Interviewer: The target is a type II toxin-antitoxin system PemK/MazF family toxin: MCGRSTHTEGWRMTEPAQGSIILVDFSYSNQSQSKVRPALVVSNSRYNRISRDVIVMKITSRKPKMMAVGLTNADLSTGSLDHSSFVQADGIYALEKDLICDTIGIVNAAKMREIQNLVSELFSPDSE

The starting minibinder is: DDDDDDFDFDDDDEGWRAIAETNARRAKNAVKFLEGQKGVDSELIKKLKELVEELEELIENGGNKKKARKLLKIILIYLFLLLQELEED

Co-folded model of the target and the binder:
């Protein structure tokens, strides 16, 4: 099993919800260093409940070259960000839930819909 | 402007196949989840299965890791969009 579990006592998150901003531990070597990066859970809650994995999009502080969606504290229904950020919609990945170290916020439905609309528009078959 | 190497395929020649295999397995598991859900468009599921098979062939043939990365992202984007439709059941 993952030898690195969350160390945040006092919070309880049974399964990540869609819209959760999570901190993911991508340490290549668990012995010498820890690389923790924020990501947005975009897979739906039903999938998240029964799968070992979640689907996420990368969150960055610098604006991506393409497929960027701005993310500020006004977009959060819970928690907070230290500074304005961006969701990189084409920075999409599947991650094992065991890599999740913490949940720092939840994005509201309007912003989640904005992300879905951007992705749907870019992958529309009739954009020609 | 940092690359997203921490989340993406390793640029090392040796590492990218292992990462791609893991992600292909994850995609197959997600497709299997969709097959178990009512109201899922069976034609889209068939297309996703074909895309996963294509990714697996790229991995086996020692193909272009850039193409494998792009294909995996396409697979995950379609999975994301289909999963959103399930919540509207």
């Amino acid at each position: 099993m993952c030898g690195r579990s969350t160390h945040t006592e006092g919070w309880r998150m049974t399964e990540p919800a869609q819209g959760s901003i999570i901190l993911v531990d991508f340490s290549y070597s668990n012995q010498s260093q820890s690389k923790v990066r924020p990501a947005l859970v975009v897979s739906n809650s039903r999938y998240n409940r029964i799968s070992r994995d979640v689907i996420v999009m990368k969150i960055t502080s610098r604006k991506p070259k393409m497929m960027a969606v701005g993310l500020t504290n006004a977009d959060l229904s819970t928690g907070s960000l230290d500074h304005s950020s961006f969701v990189q919609a084409d920075g999409i990945y599947a991650l094992e839930k065991d890599l999740i170290c913490d949940t720092i916020g939840i994005v509201n439905a309007a912003k989640m819909r904005e992300i879905q609309n951007l992705v749907s528009e870019l992958f529309s078959p009739d954009s020609e | 402007d940092d690359d997203d190497d921490d989340f993406d395929f390793d640029d090392d020649d040796e590492g990218w196949r292992a990462i791609a295999e893991t992600n292909a397995r994850r995609a197959k598991n997600a497709v299997k989840f969709l097959e178990g859900q009512k109201g899922v468009d069976s034609e889209l599921i068939k297309k996703l299965k074909e895309l996963v098979e294509e990714l697996e062939e790229l991995i086996e043939n020692g193909g272009n890791k850039k193409k494998a990365r792009k294909l995996l992202k396409i697979i995950l984007i379609y999975l994301f969009l289909l999963l959103q439709e399930l919540e509207e059941d």

Designer: All structures and binding changes here are computed from predicted interfaces, not measured.

Interviewer: Binder Leu83 rests against target Ser43 and Tyr47, and its backbone hydrogen-bonds to target Asn44. What does p.Leu83Ala do?

Designer: Computed binding drops sharply, so the starting design remains the current lead. The mutant cannot be placed reliably on the target. Alanine is probably too small to fill the space leucine occupies.

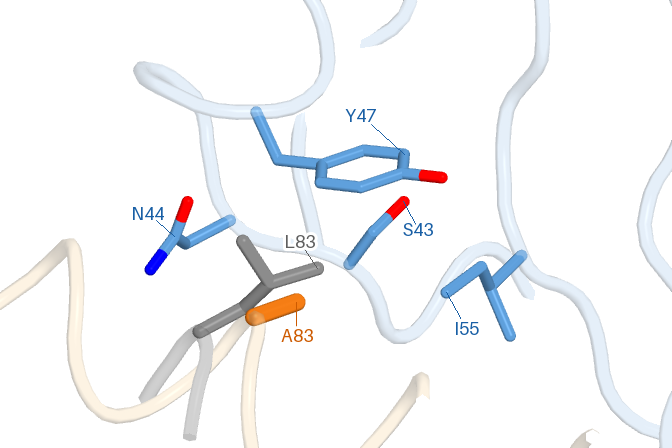
The p.Leu83Ala replacement, with the old side chain gray, the new one orange, and target Ser43, Asn44, Tyr47 and Ile55 blue. The close-ups each come from a single predicted structure, whose polar contacts are dashed; the description keeps to bonds found in a majority of the models.

Interviewer: And p.Leu83Met, at the same helical position?

Designer: The modelled interaction gets stronger, and this mutant becomes the current lead. Methionine keeps leucine's contacts and also lies against target Asn44 and Ile55. Its longer, flexible side chain seems to fill the site more completely.

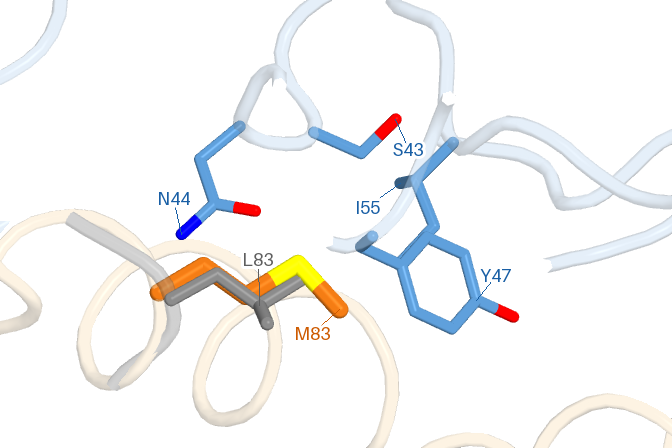
The p.Leu83Met replacement beside target Ser43, Asn44, Tyr47 and Ile55.

Interviewer: Glu87, in the binder's C-terminal tail, now has no stable partner. What about p.Glu87Pro?

Designer: Computed binding is about level, and the replacement is not kept. Proline's backbone bonds to target Arg46 and its neighbours engage target Asn44, but binder Met83 and Gln84 each lose a hydrogen bond. The changes may cancel.

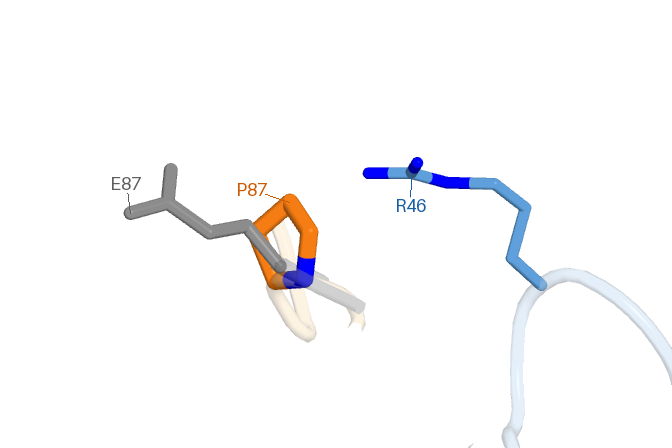
The p.Glu87Pro replacement near target Arg46.

Interviewer: Arg26, in the binder's first helix, forms salt bridges with target Asp53 and Glu96, touches Leu95 and bonds to the Ala94 backbone. How does p.Arg26His fare?

Designer: It is predicted to bind about as well, so the current lead stays. Histidine gives up the salt bridges but touches the same residues and hydrogen-bonds to target Asp53. New bonds from binder Asp8 and Asn23 may help compensate.

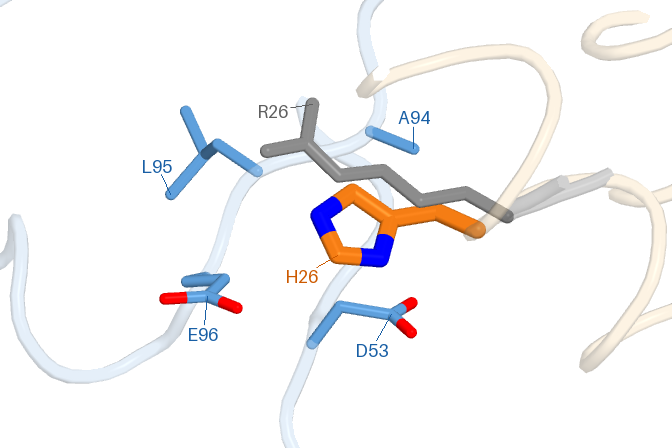
The p.Arg26His replacement among target Asp53, Ala94, Leu95 and Glu96.

Interviewer: Gln84, in the binder's third helix, hydrogen-bonds to target Gln18, Gln116 and the Val42 backbone. What happens with p.Gln84Glu?

Designer: The replacement is computed to be unfavorable and is dropped. Glutamate keeps the bond to target Gln18 but loses those to Val42 and Gln116. It cannot donate hydrogen bonds, and its charge may be costly among these neutral partners.

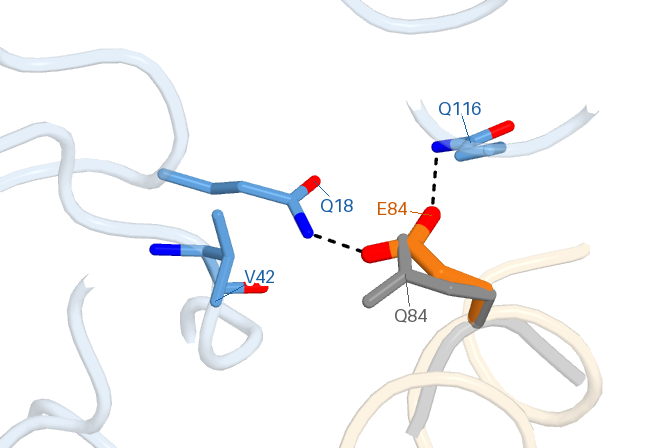
The p.Gln84Glu replacement with target Gln18, Val42 and Gln116.

Interviewer: Take p.Asp5Asn, p.Ala30Arg, p.Tyr78Phe and p.Glu88Asn together. Binder Asp5 has no lasting contact, Ala30 touches target Tyr47, Tyr78 touches and bonds to target Phe123, and Glu88 meets target Asn44 and Ser45.

Designer: This mutant is predicted to bind far worse and is discarded. No dependable binding arrangement emerges, so contacts cannot explain it. A bulky arginine may crowd target Tyr47, but none of the replacements is tested alone.

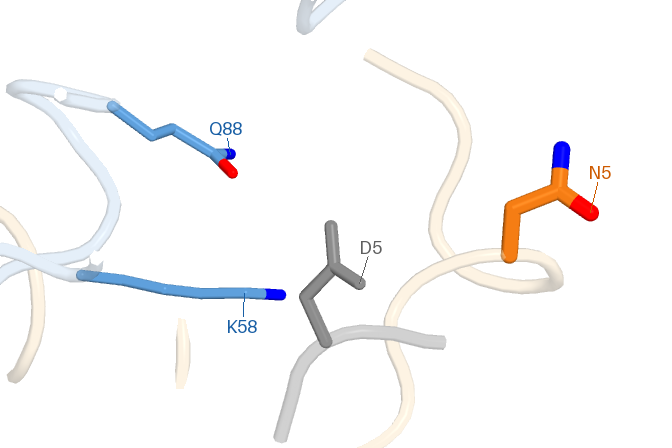
The p.Asp5Asn replacement, overlaid on the earlier design's pose, with target Lys58 and Gln88.

Interviewer: Phe33, in the binder's first helix, lies against target Arg46, Tyr47 and Ile50. What does p.Phe33Leu give?

Designer: The modelled interaction gets weaker, so phenylalanine stays. Leucine reaches only target Ile50, suggesting that the broad aromatic ring is what spans this patch.

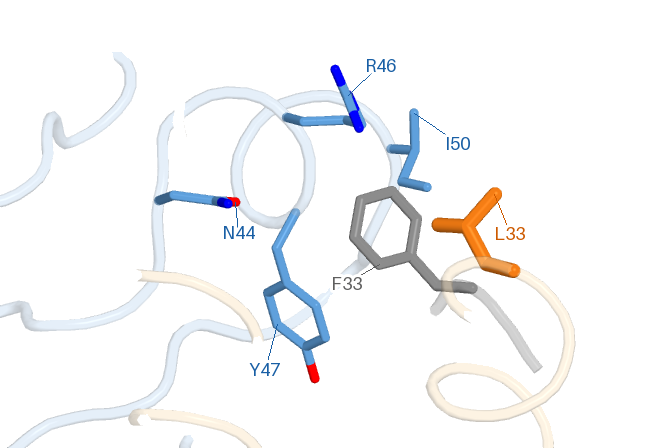
The p.Phe33Leu replacement facing target Asn44, Arg46, Tyr47 and Ile50.

Interviewer: How about p.Asp6Val, p.Gly15Glu, p.Gln84Thr and p.Glu88Asn? Binder Asp6 grazes target Tyr28 and Arg37, Gly15 has no regular partner, and Gln84 and Glu88 make the contacts already described.

Designer: Computed binding goes up, and all four enter the current lead. Val6 settles against target Phe26 and Lys35, while Glu15 stays unengaged and Asn88 only brushes the target. Thr84 bonds to target Gln18 alone, as glutamate does, but carries no charge. Binder Leu76 and Phe80 also gain contact with target Ile55 and Ile115, respectively. Added hydrophobic contact may explain the gain, though no single replacement can be credited.

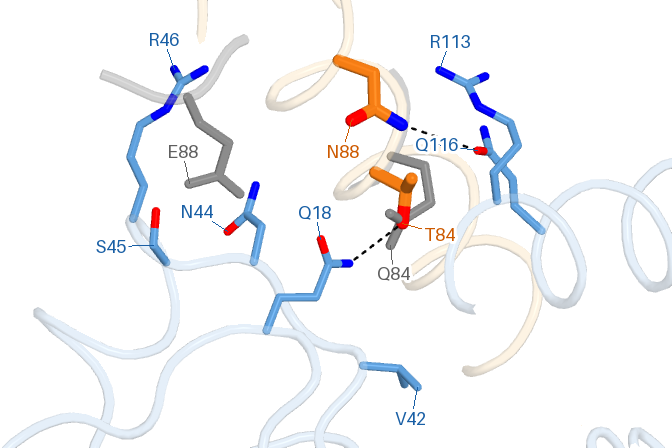
The p.Gln84Thr and p.Glu88Asn replacements with target Gln18, Val42, Asn44, Ser45, Arg113 and Gln116.

Interviewer: Consider p.Asp1Glu, p.Phe80Ser and p.Leu81Ile. Binder Asp1 has no steady partner. In the third helix, Phe80 sits among target Val42, Met57, Ile115, Gln116 and Val119, and Leu81 touches target Val119 and Ser120.

Designer: That mutant is inferior by the score and is set aside. Ser80 retains only target Val42, and Ile81 only target Val119. A small polar serine probably leaves the largely hydrophobic pocket underfilled, although the other replacements may contribute.

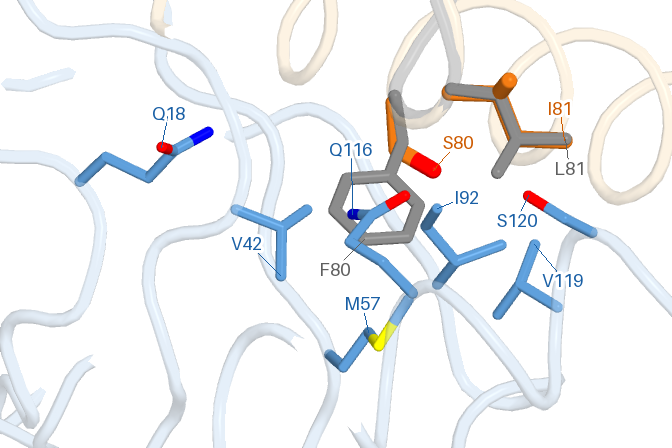
The p.Phe80Ser and p.Leu81Ile replacements near target Val42, Met57, Gln116, Val119 and Ser120.

Interviewer: What of p.Asn23Gln, p.Tyr78Leu and p.Glu87Pro? Binder Asn23 just reaches target Ala94, Tyr78 bonds to the backbone of target Phe123, and Glu87 now touches target Asn44 and bonds to target Ser45.

Designer: The mutant is predicted to bind better and becomes the current lead. Gln23, in the first helix, lies against target Tyr93 and Ala94 and bonds to the latter's backbone. Leu78 contacts target Phe123, Pro87 skims target Asn44, and binder Asp89 gains a salt bridge with target Arg49. Proline alone makes little difference in an earlier lead, so glutamine's extra reach or leucine's nonpolar contact may matter more.

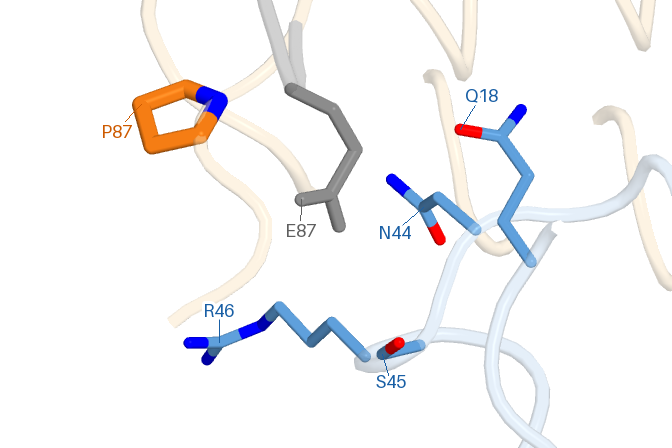
The p.Glu87Pro replacement with target Gln18, Asn44, Ser45 and Arg46.

Interviewer: Now p.Phe33Met, p.Leu78Phe and p.Leu86Ser. Binder Phe33 still covers target Arg46, Tyr47 and Ile50, Leu78 meets target Phe123, and Leu86 grazes target Asn44.

Designer: The modelled interaction gets much weaker, and none is kept. Met33 touches target Tyr47, Ile50 and Ser51 but loses Arg46. Phe78 still meets target Phe123, Ser86 has no stable contact, and the salt bridge to target Arg49 disappears. Losing the ring at binder position 33 plausibly hurts again, but may not explain the whole drop.

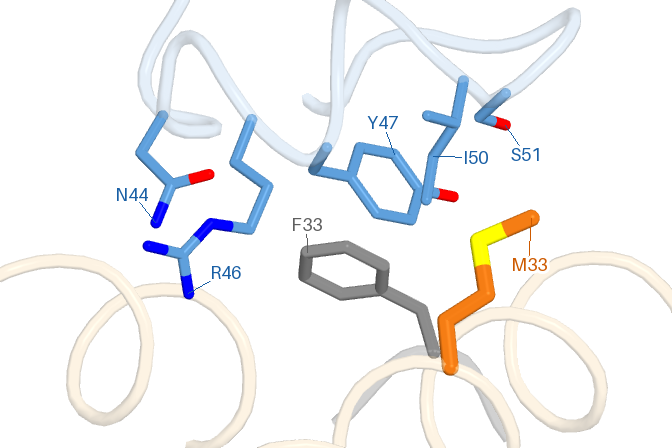
The p.Phe33Met replacement beside target Arg46, Tyr47, Ile50 and Ser51.

Interviewer: And p.Val6Ala, p.Gln37Thr, p.Phe80Met and p.Asp89Glu? Binder Val6 touches target Phe26 and Lys35, Gln37 bonds from a loop to target Arg46, Phe80 fills its pocket, and Asp89 pairs with target Arg49.

Designer: Computed binding falls steeply, leaving the current lead in place. Ala6 keeps its partners, but Thr37 loses the hydrogen bond, Glu89 loses the salt bridge, and Met80 no longer reaches target Ile115. A looser pocket and lost polar links may add up.

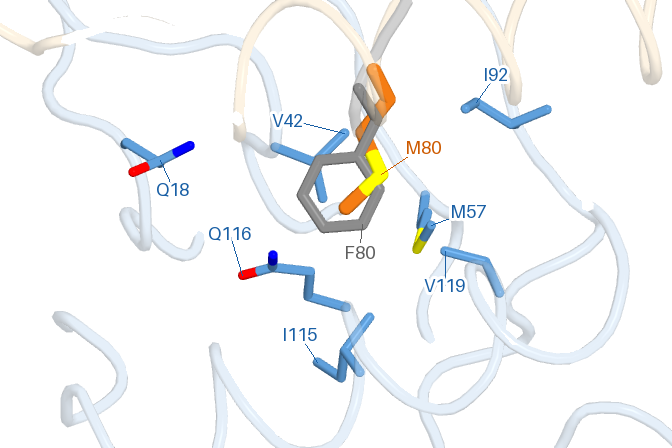
The p.Phe80Met replacement among target Val42, Met57, Ile115, Gln116 and Val119.

Interviewer: What about p.Lys32Asp, p.Gln37Asn, p.Ile77Leu and p.Asp89Asn? Binder Lys32 has no lasting contact, Ile77 touches target Ile92, Val119 and Phe123, and Gln37 and Asp89 hold those same arginines.

Designer: Predicted binding hardly moves, so these are not adopted. Asn37 keeps the bond to target Arg46, Leu77 keeps isoleucine's partners, and Asp32 stays unengaged. Asn89 loses the salt bridge, which suggests that this link is dispensable.

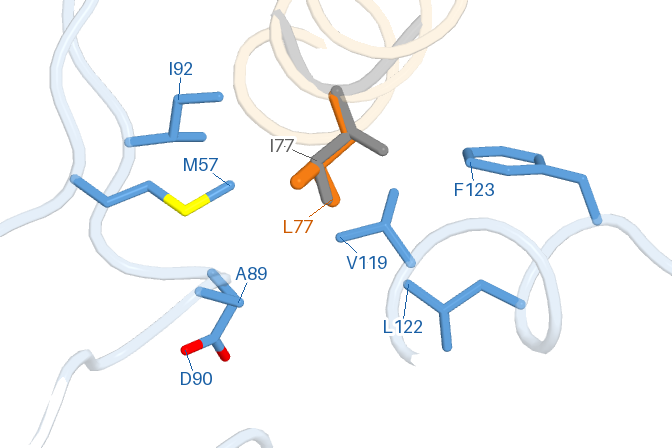
The p.Ile77Leu replacement near target Met57, Ile92, Val119 and Phe123.

Interviewer: Take p.Gln37Trp, p.Met83Ile and p.Asp89Tyr. Binder Gln37 and Asp89 start as before, and Met83 contacts target Ser43, Asn44, Tyr47 and Ile55.

Designer: The combination is computed to be strongly unfavorable and is rejected. Trp37 spreads over target Arg46, Tyr47 and Ile50, and Tyr89 touches Arg46 too, while binder Phe33 loses that arginine. Ile83 misses target Ser43 and Ile55. Branched isoleucine may lack the reach this site needs, and the new aromatics may compete with Phe33.

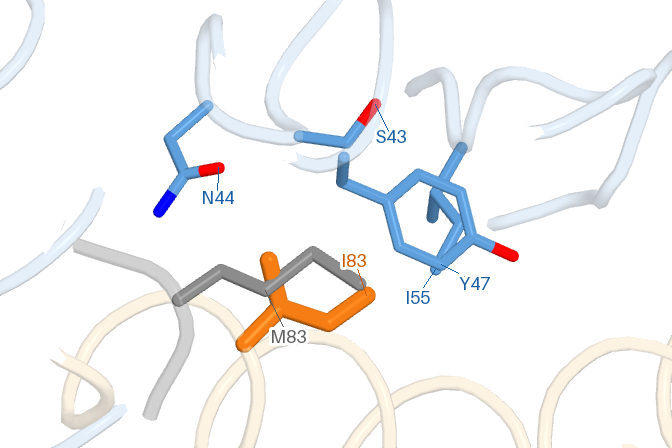
The p.Met83Ile replacement beside target Ser43, Asn44, Tyr47 and Ile55.

Interviewer: Asp3, in the binder's N-terminal loop, only brushes target Arg37. What does p.Asp3Glu do?

Designer: The mutant is roughly equal by the score and is not kept. Glu3 finds no stable partner, and the salt bridge to target Arg49 vanishes, again at little apparent cost.

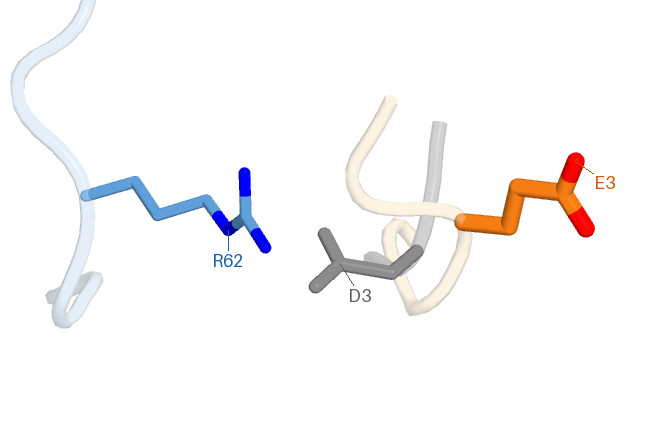
The p.Asp3Glu replacement with target Arg62.

Interviewer: Asn29, in the binder's first helix, has no regular target contact. How does p.Asn29Lys fare?

Designer: The modelled interaction is essentially unchanged, and the current lead stays. Binder Lys73 gains a bond to the backbone of target Asp90, but Lys29 itself remains unengaged, which probably explains the indifference.

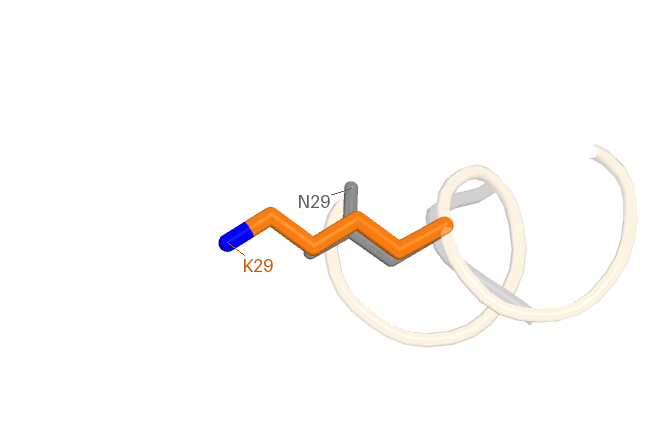
The p.Asn29Lys replacement, with no target residue close enough to be drawn.

Interviewer: Which design comes out best overall?

Designer: The one carrying p.Asp6Val, p.Gly15Glu, p.Asn23Gln, p.Tyr78Leu, p.Leu83Met, p.Gln84Thr, p.Glu87Pro and p.Glu88Asn. It is predicted to bind far better than the start, with a confidently modelled interface. Its sequence is: DDDDDVFDFDDDDEEWRAIAETQARRAKNAVKFLEGQKGVDSELIKKLKELVEELEELIENGGNKKKARKLLKIILILLFLLMTELPND

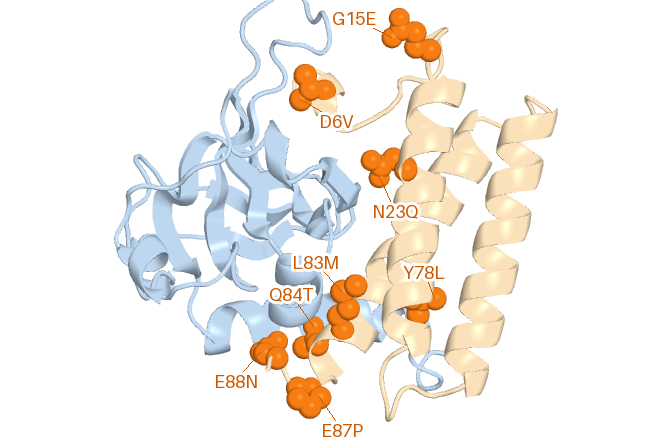
The whole final complex, with the target pale blue, the binder pale orange and side chains that differ from the start as orange spheres.

Interviewer: So what does this target want from a binder?

Designer: The predictions favor a hydrophobic face on the binder's third helix. Phe80 fills the pocket around target Val42, Met57 and Ile115, while Leu76, Ile77, Leu78 and Leu81 together cover target Ile92, Val119 and Phe123. Single replacements support a long, flexible methionine at binder position 83, reaching target Ile55, and an aromatic ring at 33, across target Arg46, Tyr47 and Ile50.

Around that core, they favor a neutral hydrogen-bonding side chain at binder position 84, and accept arginine or histidine at 26, facing target Asp53 and Glu96. Binder Val6 and Gln23 add contacts, though their support comes only from combined replacements.

The predictions argue against alanine at 83, a negative charge at 84 and losing the ring at 33. Less certainly, because other replacements accompany them, they disfavor isoleucine at 83, arginine at 30 and smaller side chains at 80.